User: An arginine stands out on the target, a charged residue amid the leucines and valines of a mostly helical site. The protein is an HTH arsR-type domain-containing protein from Pseudomonadota, and the binder is a 63-residue minibinder.

Target: MKIELAASQLESLGNPTRLRLYRALVRAGVGGLPVGGLQQKLNIPASTLSHHCRKLIDAGLVTQERTGTTLICRANYKAMTSLVGYLADECCADGACEERRETAEA

Starting binder: SPEEEARRNREFLAEFLLEQLIRFGKITEEGARKIAERLAEEPHLGFSAWSDLFAKLVREFRN

Folding the sequences together gives this model.
Amino acid sequence: MKIELAASQLESLGNPTRLRLYRALVRAGVGGLPVGGLQQKLNIPASTLSHHCRKLIDAGLVTQERTGTTLICRANYKAMTSLVGYLADECCADGACEERRETAEA
Amino acid sequence: SPEEEARRNREFLAEFLLEQLIRFGKITEEGARKIAERLAEEPHLGFSAWSDLFAKLVREFRN
């Protein structure tokens, strides 16, 4: 992971609403949450949520998929793993350097 | 206040990142607690300096 990407990701999480948003998605697991569920958890307007989701998408921390009339937001777990590895000073470019320290079971 | 909001957000971010570092076996719970205490001593840091300090502390306390 490059320092510029890591800095961008940390800065995107430096906003309280975006951090609460991202944390909720990480805890929701691979299925993510629909926008309505995120609104309920965060108690914020739809336009505010949309704005913050876009910031996280631009930083590579969130992906978004439309299913019919519903947007599903998901945490990018590969991005989270890379950021954690960067913080621990490991050579984690795309996970090529470190995948072995944690058994790849789930 | 902007200063209080920034400080609170850094506390939340630190808590979240430390949880992931523990989960991935990079630091212990005691190490995470010490990192959080050291960060609290620097409430005035801009986010870039804060992130540099955070990374330095993680390397200092990593398993």

How do they meet?

Model: The structures are models, and every effect on binding is computed from them, not measured. That arginine, target R23, pairs with binder E19. The binder's first helix runs from target P16 to V84, while its third reaches target L10 and L87. Each step mutates the template, meaning the best design so far, and is compared with it.

User: What does N9H do in the first helix?

Model: It is predicted to bind more weakly. Binder N9 hydrogen-bonds to the backbone of target G14 and rests against P16. Histidine cannot be placed reliably, but its ring may fit poorly so near the target backbone.

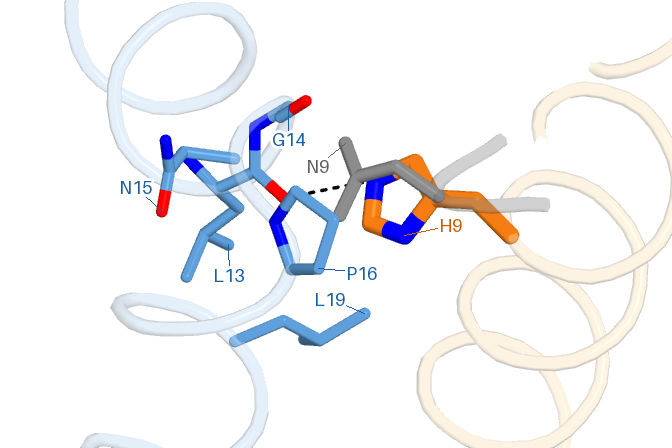
N9H near target G14 and P16, with the old side chain gray, the new one orange and target residues blue. These views use one predicted model apiece and draw its polar contacts as dashes; the text goes by what most predictions agree on, which may be fewer bonds.

User: And a smaller residue there, N9A?

Model: Computed binding goes down, so N9 stays. The new geometry is uncertain, though a methyl group cannot supply the hydrogen bond to target G14. Both results suggest that a compact amide suits this spot.

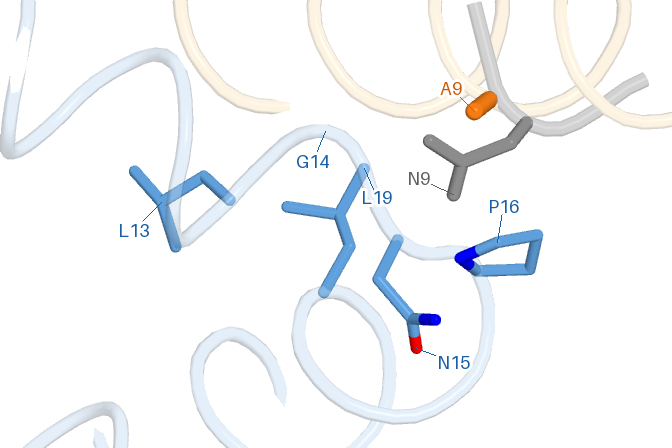
N9A beside target G14, N15 and P16.

User: What about F24H/V58I?

Model: The pair underperforms in silico. In the template, binder F24 lies against target V84, and binder V58, in the third helix, against target L87 and A88. The variant has no dependable model, and this step cannot separate the mutations.

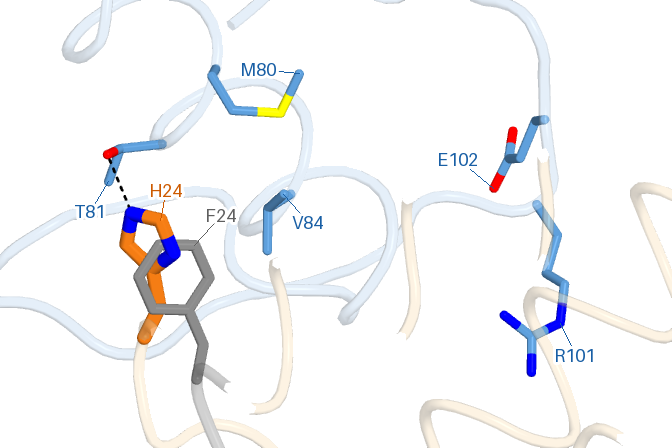
F24H, from the paired mutations, with target M80, T81 and V84.

User: How does F24S fare?

Model: Predicted binding is about the same, and the template is kept. Serine only grazes target V84, where phenylalanine made solid contact, so the large ring seems to contribute little.

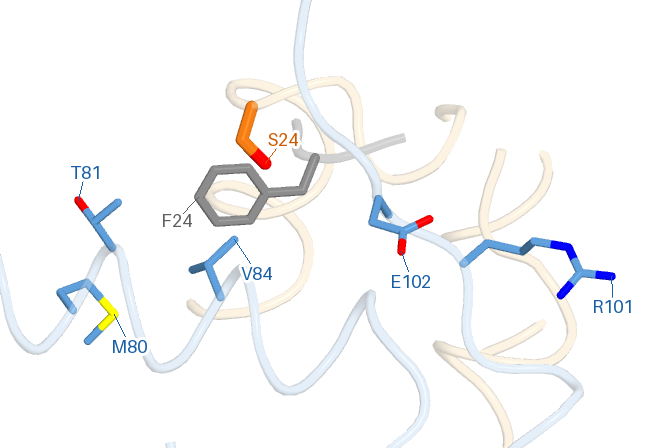
F24S with target M80, T81 and V84.

User: What happens with V58F?

Model: It is expected to hurt. Valine fits against target L87 and A88, and a phenyl ring may be too bulky there, although its position is unresolved.

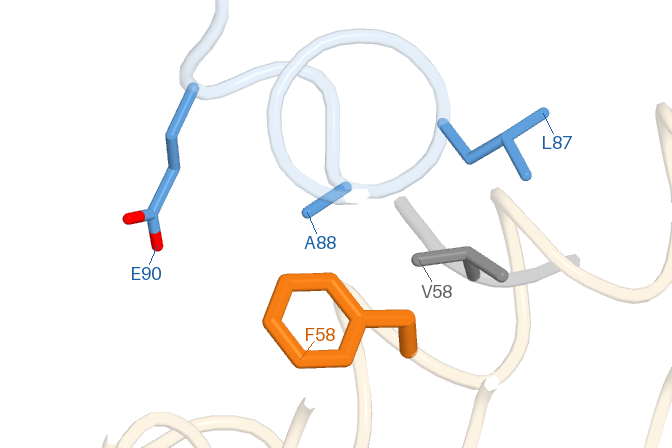
V58F near target L87, A88 and E90.

User: And F47T, also in the third helix?

Model: It is predicted to bind worse. Binder F47 covers target L10, E11 and G14. Glycine has no side chain, leaving a flat patch that a ring can lie across. Threonine, which is not placed with any certainty, is probably too short to cover it.

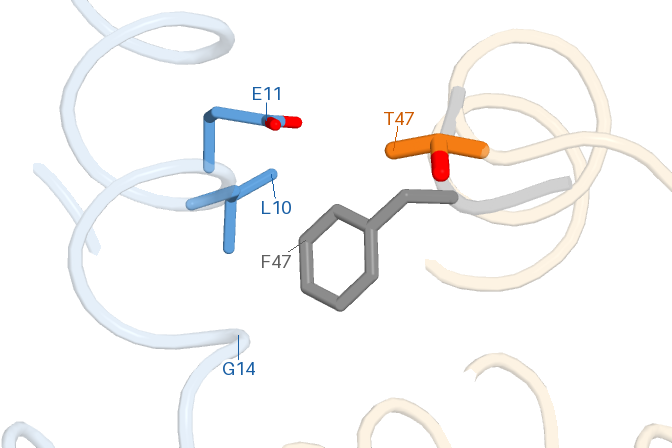
F47T facing target L10, E11 and G14.

User: What does K26A do in the loop after the first helix?

Model: Computed binding drops. Binder K26 leans on target A88 and forms a salt bridge with E90. Alanine gives up both reach and charge, and without a trustworthy structure it is unclear which matters.

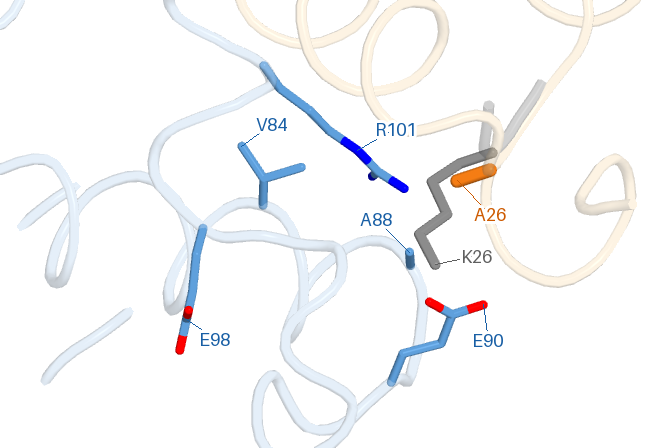
K26A with target V84, A88 and E90.

User: What about F24H alone?

Model: It is predicted to bind more tightly and becomes the template. Histidine keeps the contact with target V84 and also touches and hydrogen-bonds to T81, while binder K26 gains contact with target V84. A polar ring plausibly suits this border between a hydroxyl and a hydrophobic side chain. The result also points to V58I as the liability in the earlier pair.

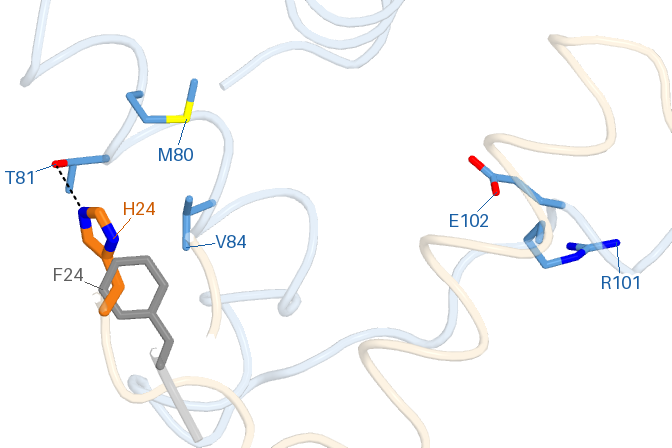
F24H beside target T81 and V84.

User: How does L21R do, about a turn away?

Model: It is predicted to bind far more weakly. Binder L21 sits against target V84. The arginine's arrangement is uncertain, but burying a charge on that hydrophobic surface would probably be costly.

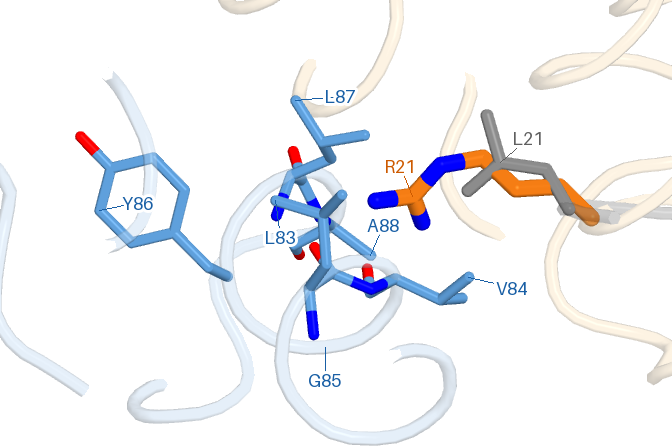
L21R, superimposed on the template's pose, near target V84, L87 and A88.

User: And K26Y?

Model: Computed binding goes up, and Y26 joins H24 in the template. Tyrosine gives up the salt bridge to target E90 but still touches V84, A88 and E90, and adds G85. Binder R62 now pairs with target E90. The ring may cover the surface by the glycine better, and a positive charge at this position is evidently dispensable.

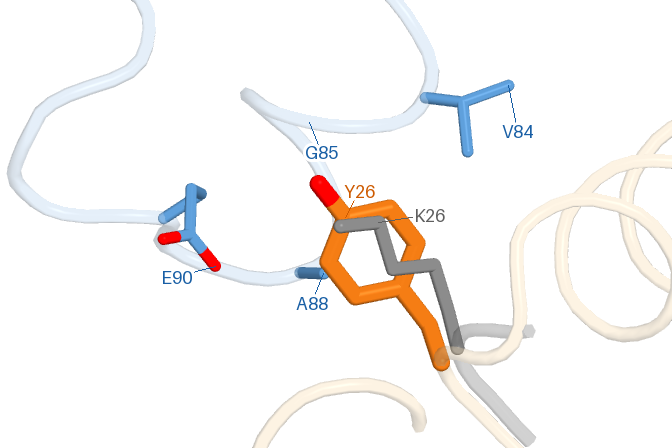
K26Y with target V84, G85, A88 and E90.

User: What does Y26M do?

Model: It is expected to hurt badly. Tyrosine spans the target surface from V84 to E90, whereas methionine has no well-defined placement. Hydrophobicity alone seems insufficient, and the flat, rigid ring may matter.

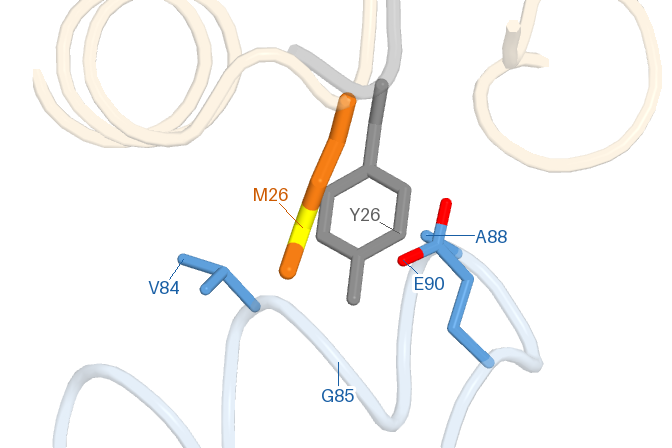
Y26M near target V84, G85, A88 and E90.

User: What about F16H, in the first helix?

Model: It is predicted to bind much worse. Binder F16 nestles among target L19, Y22, R23, V26 and M80. Histidine stays against L19, Y22 and R23 and hydrogen-bonds to R23, but loses V26 and M80. The new bond apparently cannot repay the lost hydrophobic contact.

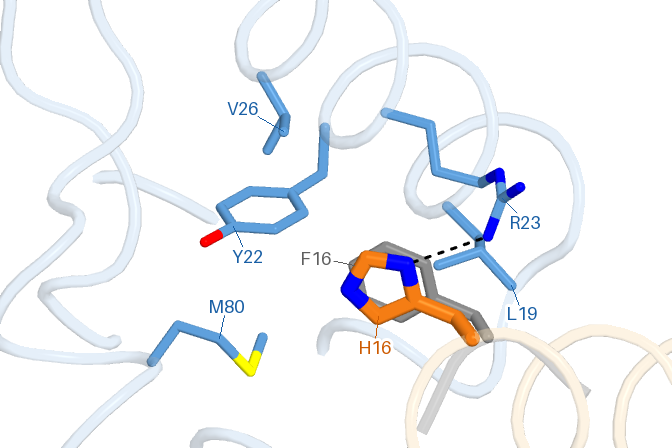
F16H among target L19, Y22, R23, V26 and M80.

User: And V58E?

Model: Computed binding falls sharply. No reliable arrangement emerges, but glutamate would bring a charge to where valine meets target L87 and A88, close to the acidic D89 as well.

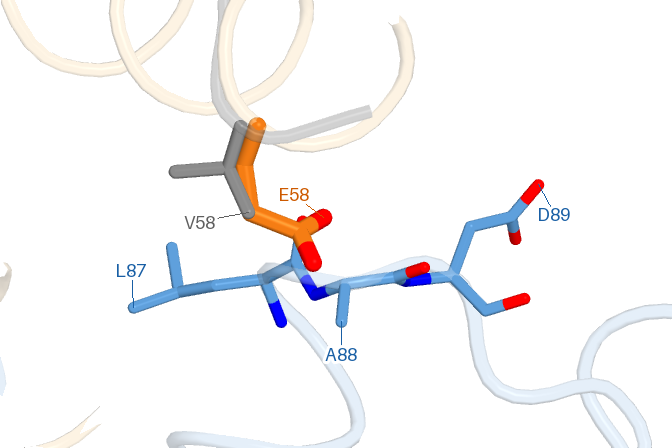
V58E, overlaid on the template's pose, with target L87, A88 and D89.

User: How does F47E fare?

Model: It underperforms by a wide margin in silico. The ring that lies on target L10 and E11 is gone. Glutamate's position is uncertain, though it would cover the leucine poorly and might be repelled by E11.

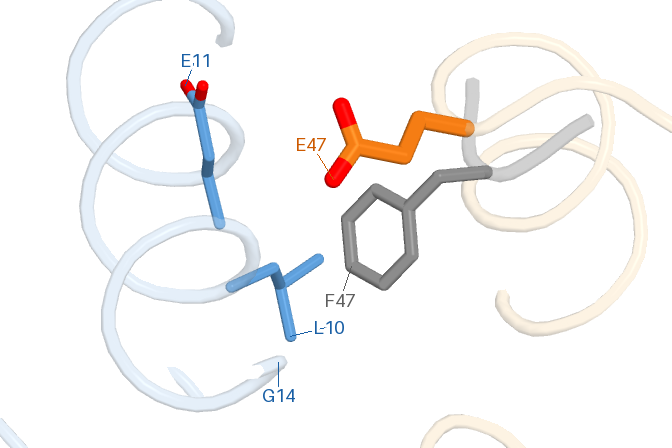
F47E facing target L10, E11 and G14.

User: What does A55M do in the third helix?

Model: It is predicted to bind more weakly. Methionine settles against target L87, which alanine only brushes, and binder Q20 gains contact with target V84. However, binder Y26 loses target E90. The extra bulk may shift the interface, but the contacts do not clearly explain the result.

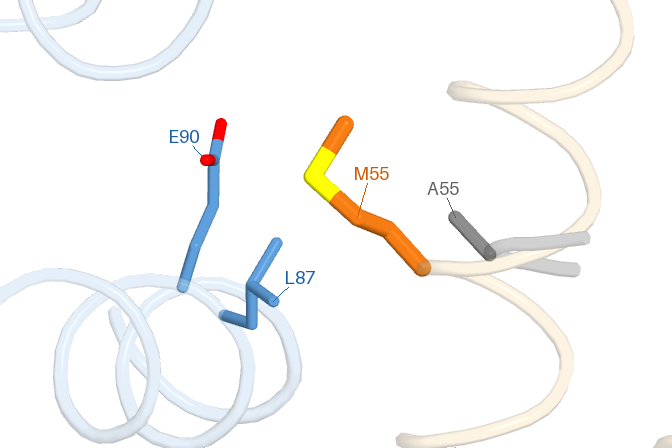
A55M near target L87 and E90.

User: And F16W/V58A?

Model: Together they are expected to hurt greatly, and neither new side chain is placed reliably. Tryptophan may overfill the pocket around target Y22 and M80, while alanine may leave a gap at target L87 and A88. Either or both could be responsible.

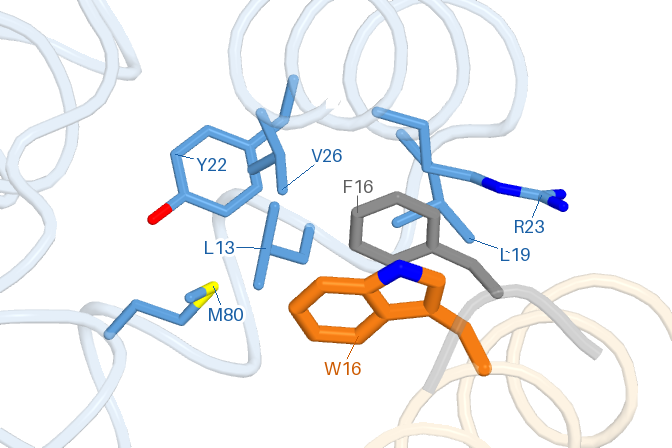
F16W among target L19, Y22, R23, V26 and M80.

User: What about F12D/F54L?

Model: This pair outperforms the template in silico, and both mutations are carried forward. In the first helix, F12 only skims target L19, and D12 skims L19 and R23. In the third, F54 rests on target L87, while L54 makes no lasting target contact. Binder H24 also gains packing against target T81. Aspartate might benefit from the positive charge of R23, but the contacts explain little, and neither mutation can be credited alone.

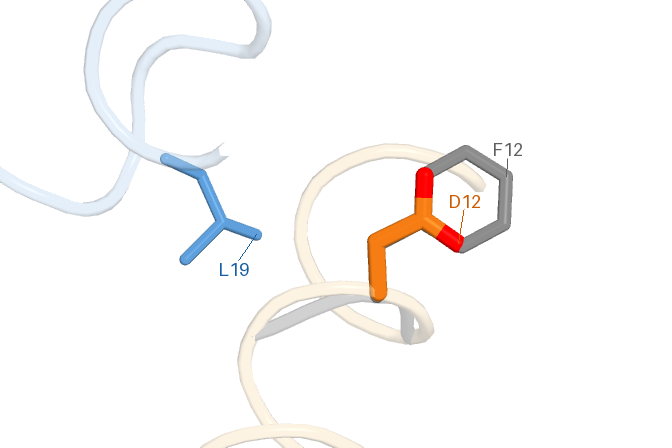
F12D beside target L19.

User: How does E19W/R59Y do?

Model: It is predicted to bind far worse. Binder E19 trades its salt bridge with target R23 for a tryptophan contact with V26. Binder R59, in the third helix, hydrogen-bonds to the backbone of target Y86 and L87 and touches A88 and D89; tyrosine instead meets C91, A96, C97 and R100.

Nearby, binder Y26 loses target E90, binder V58 loses target L87, and binder R62 switches from target E90 to D89, though binder Q20 gains target V84. The new contacts probably fail to replace the lost polar links, but the blame cannot be divided between the mutations.

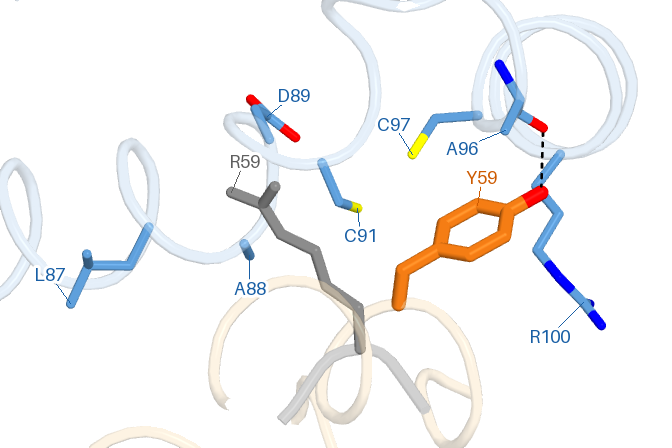
R59Y with target L87, A88, D89, C91, A96, C97 and R100.

User: And Q20R, in the first helix?

Model: Computed binding is essentially unchanged, so Q20 stays. Glutamine lies against target M80, whereas arginine makes only glancing contact with V26, M80 and V84. Binder H24 also loses its hydrogen bond to target T81. The contacts do not show why these losses cost so little, which cautions against attributing too much to that bond.

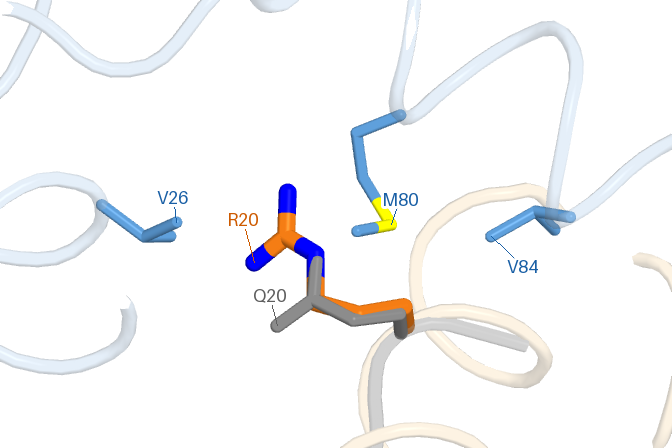
Q20R near target V26, M80 and V84.

User: Which design comes out best overall?

Model: The one carrying F12D/F24H/K26Y/F54L. It is predicted to bind far more tightly than the starting binder, and its interface is modelled with confidence.

Final binder: SPEEEARRNREDLAEFLLEQLIRHGYITEEGARKIAERLAEEPHLGFSAWSDLLAKLVREFRN

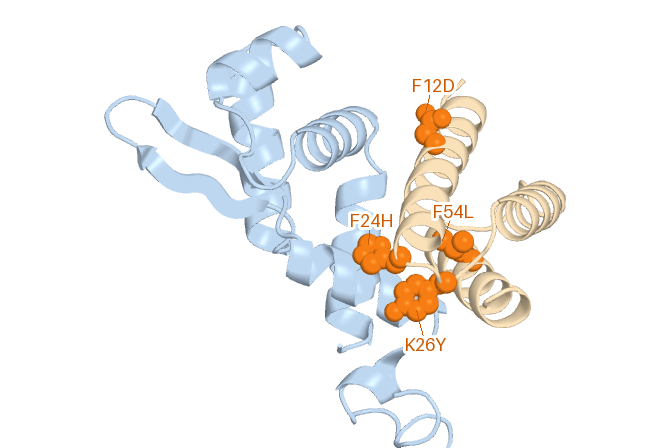
The whole final complex, with the target pale blue, the binder pale orange and the side chains that differ from the start as orange spheres.

User: So what does this target want from a binder?

Model: The predictions favor a closely fitted hydrophobic center. Binder F16 fills the pocket formed by target L19, Y22, R23, V26 and M80, and binder F47 covers target L10, E11 and G14. Binder L21 and the compact V58 meet the target's V84, L87 and A88 patch. Binder L13 and L17 add to this center, though no step tests them.

Around it, they favor a small amide at binder position 9, histidine at 24 beside target T81, and tyrosine at 26 over target G85. Complementary polar groups complete the modelled rim: binder E19 faces target R23, binder R59 bonds to the target backbone, and binder R62 pairs with target E90. Binder positions 12 and 54 do not appear to need aromatic rings.

The predictions argue against arginine at binder position 21, glutamate at 47 or 58, polar replacements for F16 or F47, and extra bulk at 55 or 58. They also disfavor alanine or methionine at 26 and exchanging E19 and R59 together for aromatics. An added contact or hydrogen bond is not expected to be enough if it comes at the expense of the surrounding fit.